# Reading a minibinder's interface with a peptidase A2 domain-containing protein

The target is a peptidase A2 domain-containing protein from Halanaerobiaceae, possibly just one domain of it: MTFKIQIKDNLPFVQMKVQYKDKEKMLKNVLVDTGSASSILKGELVREIGIKPEPEDILGSVRGVGGSEFVYIKRVDLLSIGDIIVDDFKIDVGEMDYGFDIDAIIGMDFLQKTGAIIDLHNCSISR

The starting design is a 73-residue minibinder: RRLRLSRRERRAIDRAVREQRREAERRGEPPYLLVVDEEGDWFVVPIAADGSFDVDVPADGKYTFWVFVPVER

The predicted pose of the binder on its target:
């Protein structure tokens, strides 16, 4: 089944559901980024479903073109882009204060694990 | 942000820094202090080589601290 990619400022965005324990949230501005090794959620948004730093979490740093930022690593119960689903997934959570509207980045860890097929000509993603 | 840590809190942080020393040396990265408030907002403070750090938060707030050495992502 194929799902729509929305092009915003010449970049590919999708909607993604995140489930954590007994709560879920739909993230509306999720950048699909094959240039990112890891996926990251905006902490401000996912705090609404109880995702926050805890003593057992691993803390890391993610290097970007504008420098490094700290993240904590959380195990979420589910991520889905339509029927492209992964369970029990380790994902970074960071501030993601980049000056534009972005709720998450989905990188190579998600894309390779799910086998996602990105069709930029038809603006669609499928598995 | 004007937090003054109790002696108990300072000793706990110092102990955590010693426990993380091998990992810090292995990664070539100093340990950091994670500060989390009751609402889940958080920030990171570097810990200097002599174990000193500077935390500037409201004194009347409640905060959780722990020491970590970041992994590269």
């Amino acid at each position: 089944m194929t799902f729509k990619i929305q092009i915003k400022d010449n970049l590919p965005f999708v909607q993604m559901k995140v489930q954590y324990k007994d709560k879920e949230k739909m993230l509306k501005n999720v950048l699909v980024d094959t240039g990112s090794a890891s996926s990251i959620l905006k902490g401000e948004l996912v705090r609404e479903i109880g995702i926050k730093p805890e003593p057992e979490d691993i803390l890391g740093s993610v290097r970007g073109v504008g420098g490094s930022e700290f993240v904590y690593i959380k195990r979420v119960d589910l991520l889905s882009i339509g029927d492209i689903i992964v369970d029990d997934f380790k994902i970074d959570v960071g501030e993601m204060d980049y000056g534009f509207d972005i709720d998450a980045i989905i990188g190579m860890d998600f894309l390779q694990k799910t086998g996602a097929i990105i069709d930029l000509h038809n603006c669609s993603i499928s598995r | 942000r004007r937090l003054r840590l109790s002696r108990r809190e300072r000793r706990a942080i110092d102990r955590a820094v010693r426990e993380q020393r091998r990992e810090a040396e292995r990664r070539g990265e100093p340990p950091y202090l994670l500060v989390v408030d009751e609402e889940g907002d958080w920030f990171v403070v570097p810990i200097a080589a002599d174990g000193s750090f500077d935390v500037d938060v409201p004194a009347d707030g409640k905060y959780t601290f722990w020491v970590f050495v970041p992994v590269e992502r």

The site includes target P53, P55, L59 and F70, with R47 and D92 supplying charge. The binder lays its strands over this surface and runs its tail alongside target L59 to S61. All structures and outcomes here express a computer model's judgment of the interface, and none is measured. Each step mutates the current lead, the best design up to that point.

## The binder's tail and strands

Step 1. Binder V71 rests on target I58 and forms backbone hydrogen bonds with L59 and S61. What does V to I at position 71 do?

Prediction: The mutation is computed to be neutral and is not kept. I71 makes the same contacts, probably because backbone pairing gains little from an extra side-chain carbon.

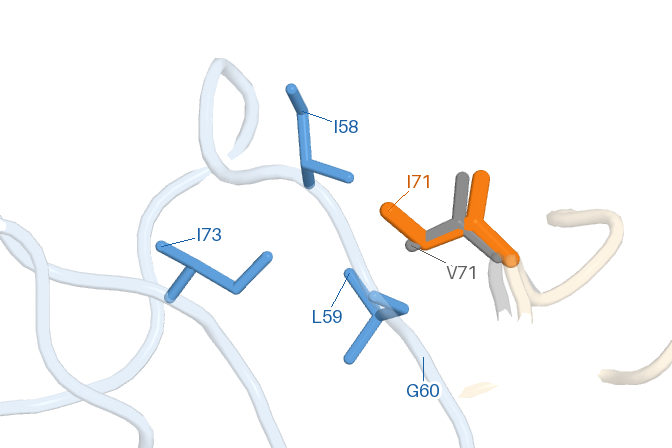
V to I at position 71, with the old side chain gray, the new one orange, and target I58, L59, G60 and I73 blue. Each close-up shows one of several predicted models, with close polar atoms joined by dashes; a bond that most other predictions lack is treated as absent in the text.

Step 2. On the binder's third strand, W66 lies against target P53, E54 and P55. How does W to R at position 66 fare?

Prediction: It is computed to be favorable and enters the current lead. R66 hydrogen-bonds to the backbone of target P55 and D57 and leans on L59. This loop's backbone oxygens seem to suit a long hydrogen-bond donor.

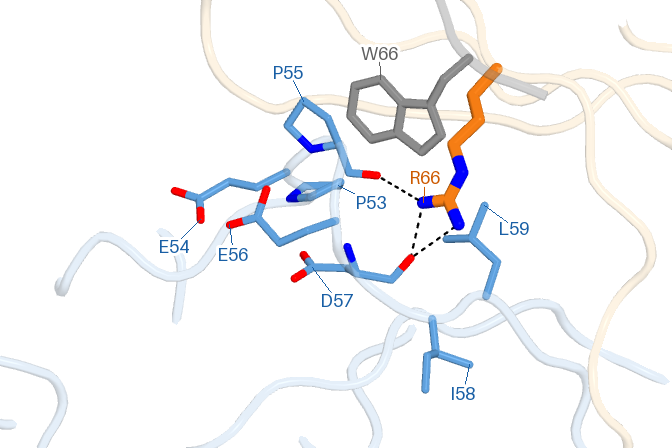
W to R at position 66, beside target P53 through L59.

Step 3. Further along that strand, F68 contacts target L59 and F70. What follows from F to W at position 68?

Prediction: The change is computed to be strongly unfavorable, so F68 stays. No reliable placement of the binder emerges. The larger ring may not fit, but there are no contacts to confirm this.

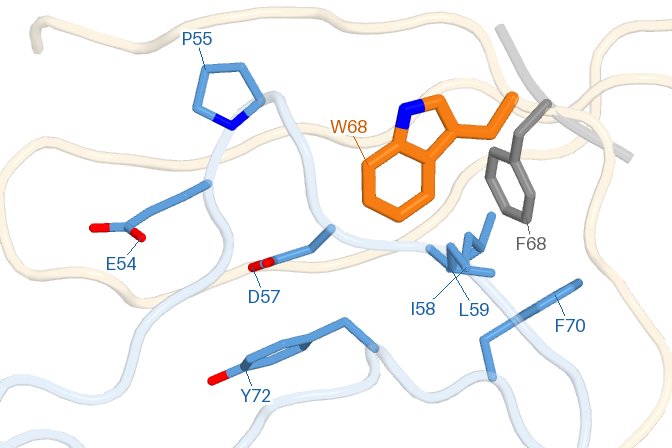
F to W at position 68, with target residues including L59, F70 and Y72.

Step 4. V44, on the binder's second strand, touches target F70. What about V to F at position 44?

Prediction: Computed to be strongly unfavorable, this mutation is dropped. The complex has no trustworthy modelled arrangement, so crowding against target F70 is only a guess.

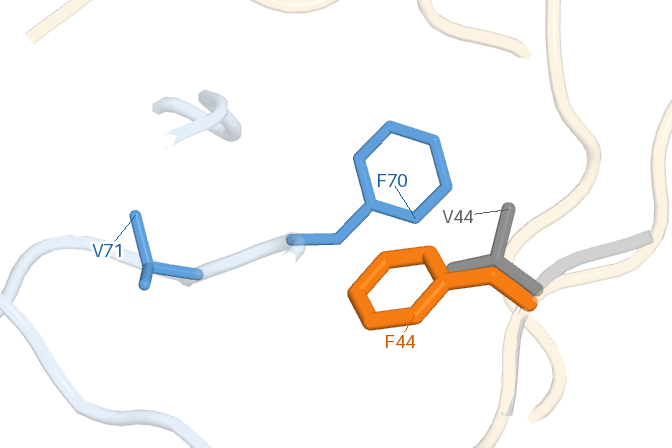
V to F at position 44, near target F70 and V71.

Step 5. L34, on the binder's first strand, sits against target L59. How does the design respond to L to F at position 34?

Prediction: The mutation is computed to be strongly favorable and is carried forward. F34 reaches target P53 as well as L59, and binder R66 gains contact with target P55. The ring likely fills the space between nonpolar side chains more fully.

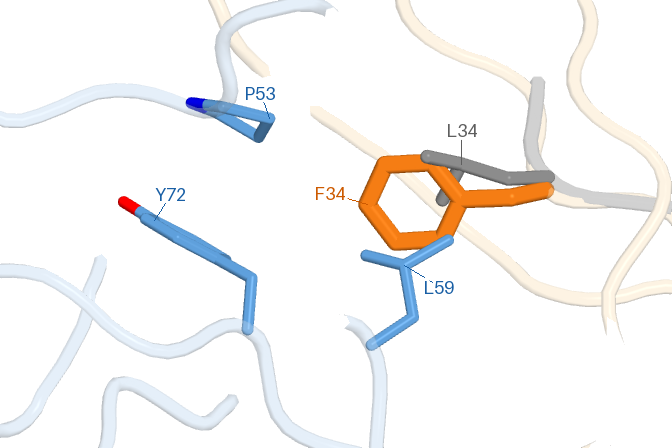
L to F at position 34, among target P53, L59 and Y72.

## The loop beside target R47

Step 6. Binder E39 only grazes target R47. Does E to D at position 39 matter?

Prediction: The effect is computed to be neutral, and the current lead stands. The shorter acid also just brushes R47, suggesting that its length matters little.

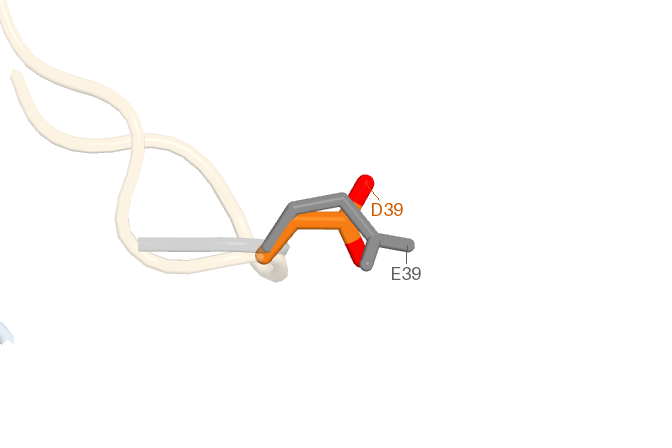
E to D at position 39, with no target residue close enough to draw.

Step 7. At that same glancing contact, what happens when E to Q at position 39 removes the charge?

Prediction: This too is computed to be neutral, so E39 remains. Q39 forms a backbone hydrogen bond to target R47, perhaps worth little because water can offer a similar bond.

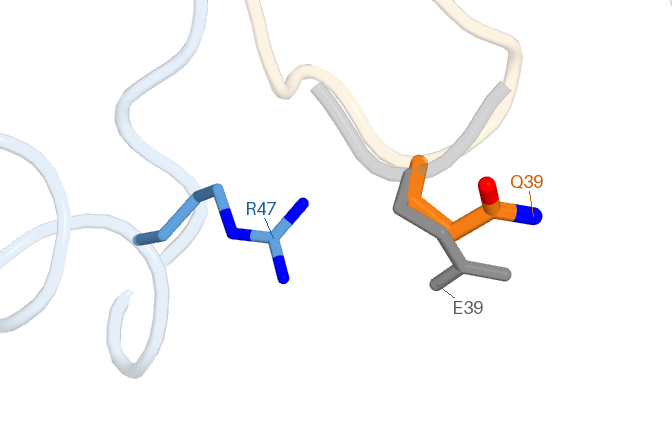
E to Q at position 39, beside target R47.

## The sheet facing target P53, P55 and F70

Step 8. V36, on the binder's first strand, meets target P53. What comes of V to L at position 36?

Prediction: It is computed to be unfavorable and is set aside. L36 adds contacts with target E54 and P55, and binder T64 reaches P55. However, binder F34 loses target P53, W42 loses G94, and R66 no longer rests against P55. The longer side chain appears to unsettle its neighbours.

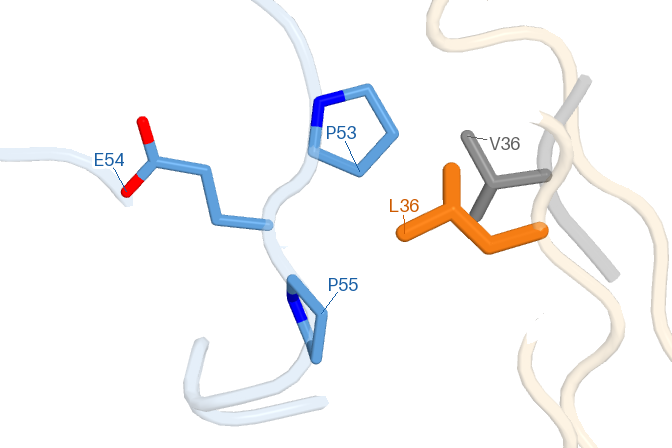
V to L at position 36, against target P53, E54 and P55.

Step 9. Binder R66 bonds to the backbone of target P55 and D57 while touching P55 and L59. How does R to Q at position 66 compare?

Prediction: Glutamine is computed to be unfavorable, and arginine stays. Q66 keeps only the L59 contact, probably lacking the reach for those hydrogen bonds.

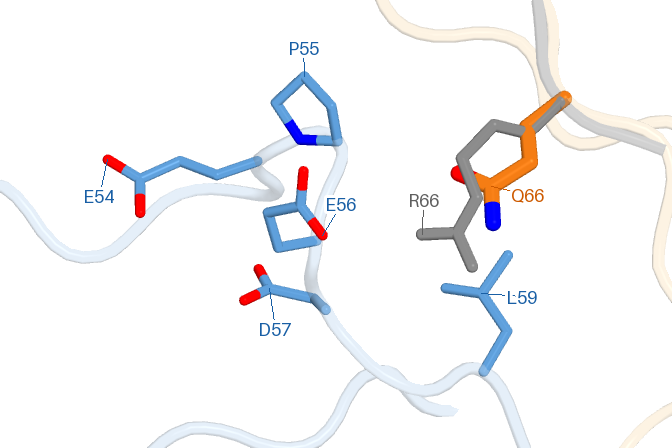
R to Q at position 66, near target P55, D57 and L59.

Step 10. Y32, on the binder's first strand, lies on target F70. What does Y to W at position 32 bring?

Prediction: The swap is computed to be unfavorable and is discarded. W32 still touches F70, so the contacts do not explain the difference.

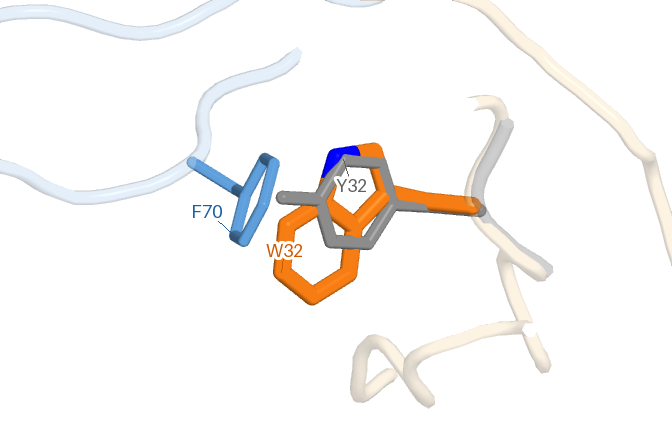
Y to W at position 32, next to target F70.

Step 11. Binder R66 still spans target P55, D57 and L59. What happens with R to N at position 66?

Prediction: Asparagine is computed to be strongly unfavorable, leaving the current lead unchanged. N66 loses the hydrogen bonds and merely skims P55 and L59. It is shorter than glutamine, which supports the idea that reach matters here.

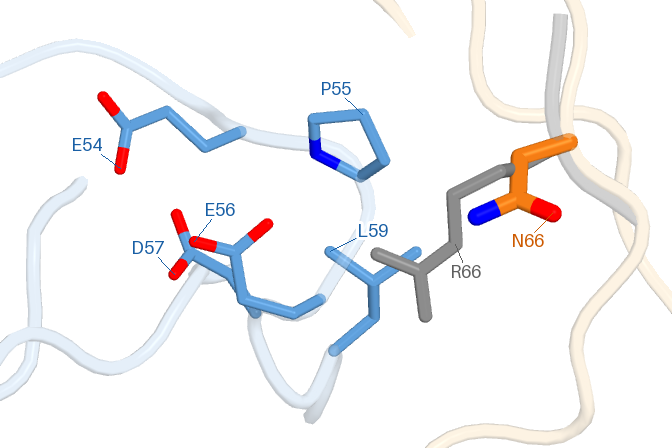
R to N at position 66, near target P55, D57 and L59.

## The strands and their neighbouring loops

Step 12. Binder V36 touches target P53, P70 touches G60, S61 and F70, and E72 grazes S61 and R63. Binder R73 pairs backbones with target S61, rests on S61, V62 and I73, and forms a salt bridge with D92. What results from combining V to F at position 36, P to L at position 70, E to Y at position 72 and R to N at position 73?

Prediction: The set is computed to be strongly unfavorable and is not adopted. F36 adds target E54 and P55, L70 trades S61 for L59, and Y72 only brushes S61. N73 touches target S38 and V62 and hydrogen-bonds to D92, but the salt bridge and backbone pairing disappear. Binder W42, R66 and F68 lose target G94, L59 and F70, respectively. A loosened tail may contribute, though no single mutation can be blamed.

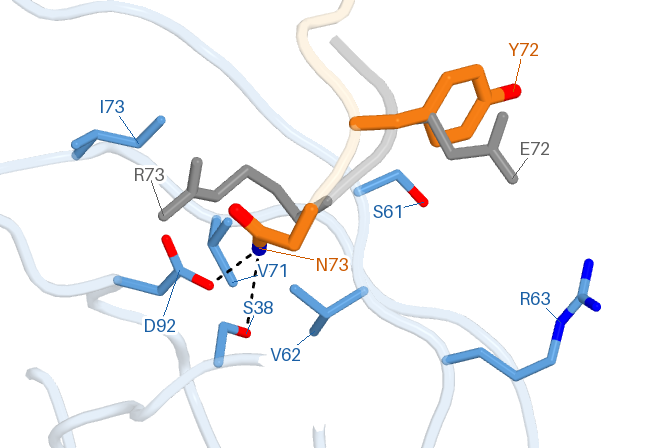
R to N at position 73 and E to Y at position 72, with target residues including S38, S61, V62 and D92.

Step 13. Binder W42 covers target P53, F70, Y72 and G94, and V44 meets F70. Binder P70 lies over target G60, S61 and F70, while R73 holds S61, V62, I73 and D92. What about W to Y at position 42, V to L at position 44, P to T at position 70 and R to N at position 73?

Prediction: Together they are computed to be strongly unfavorable, and none is kept. The binder's position becomes too uncertain to read contacts from, and the individual effects cannot be separated.

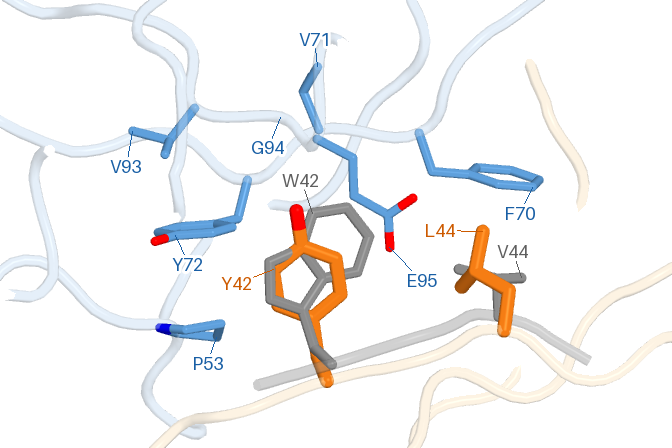
W to Y at position 42 and V to L at position 44, with target residues including P53, F70, Y72 and G94.

Step 14. Binder P31 has no consistent target contact, E39 grazes target R47, D41 forms a salt bridge with R47, and V69 brushes target L59. What follows from P to V at position 31, E to D at position 39, D to A at position 41 and V to I at position 69?

Prediction: The combination is computed to be favorable and becomes the current lead. V31 still lacks a steady partner, D39 skims target R47 and K52, A41 skims R47, and I69 skims L59. These contacts do not explain the gain, although the salt bridge appears dispensable in this setting. The position 39 mutation is neutral alone, and the others are not tested separately.

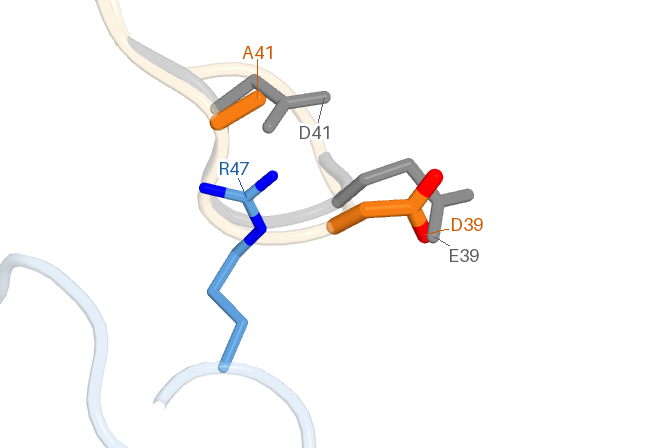
E to D at position 39 and D to A at position 41, beside target R47.

## The binder's helix and third strand

Step 15. D14, in the binder's helix, makes no lasting contact with the target. Does D to E at position 14 make a difference?

Prediction: It is computed to be unfavorable, so D14 stays. E14 has no regular target contact either, which leaves the cause unexplained.

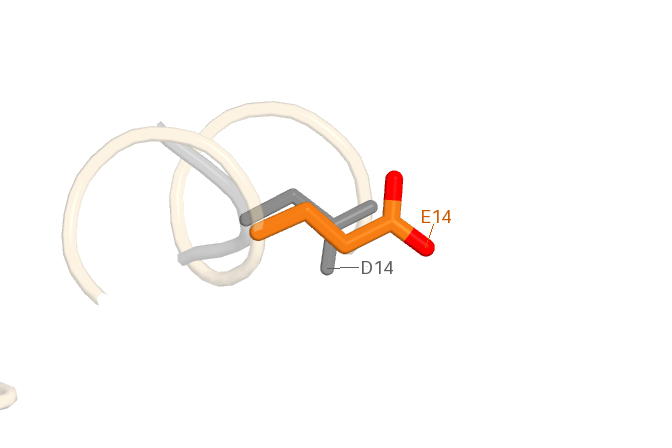
D to E at position 14, with no target residue near enough to show.

Step 16. Binder F68 rests against target L59 and F70. How does F to E at position 68 turn out?

Prediction: The acid is computed to be strongly unfavorable and is rejected. E68 keeps L59 but loses F70. Binder W42 gains target V71, V44 gains L59, R66 exchanges L59 for a hydrogen bond to the E54 backbone, and P70 loses S61. Burying a charge is probably costly, and with the tryptophan result this suggests that both size and nonpolar character matter.

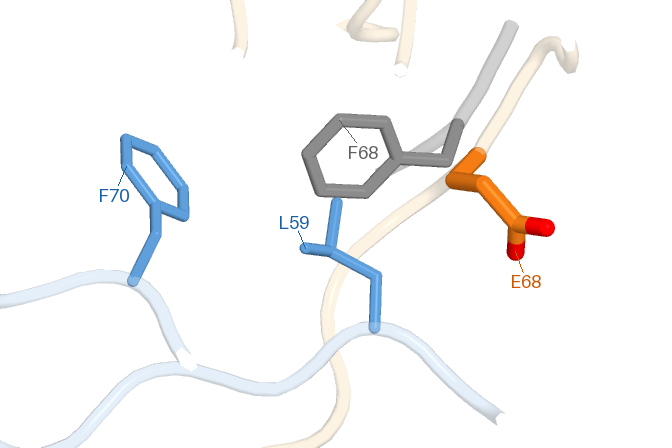
F to E at position 68, beside target L59 and F70.

## The whole interface

The best design overall comes from step 14: RRLRLSRRERRAIDRAVREQRREAERRGEPVYLFVVDEDGAWFVVPIAADGSFDVDVPADGKYTFRVFIPVER

It carries the new residues V31, F34, D39, A41, R66 and I69. Relative to the start it is computed to be strongly favorable, and its interface is modelled with confidence.

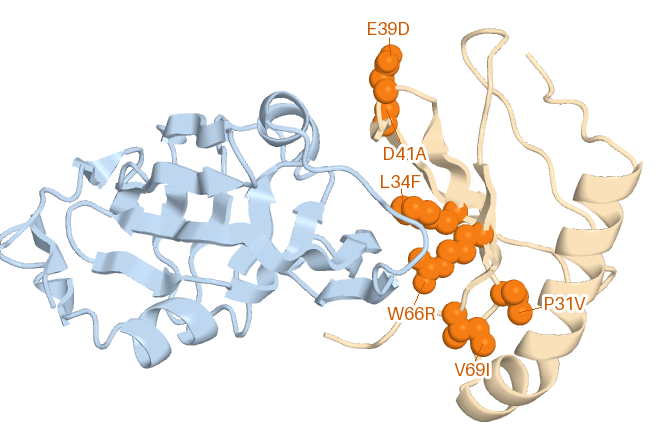
The final complex, with the target pale blue, the binder pale orange, and side chains that differ from the start as orange spheres.

The predictions favor a closely fitted nonpolar face over target P53, L59 and F70. On the binder, that means phenylalanine at 34 and 68, compact valines at 36 and 44, and tyrosine at 32. W42 contacts this surface broadly, though it is never changed alone.

They also favor a long hydrogen-bond donor, arginine, at binder position 66 to reach the backbone of target P55 and D57. In the retained tail, P70 rests on the target, V71 and R73 pair with its backbone, and R73 bridges to target D92. Support for P70 and R73 comes only from their contacts and from grouped mutations.

The predictions argue against the bulkier residues tried at binder positions 32, 36, 44 and 68, shorter amides at 66, and glutamate at 14 or 68.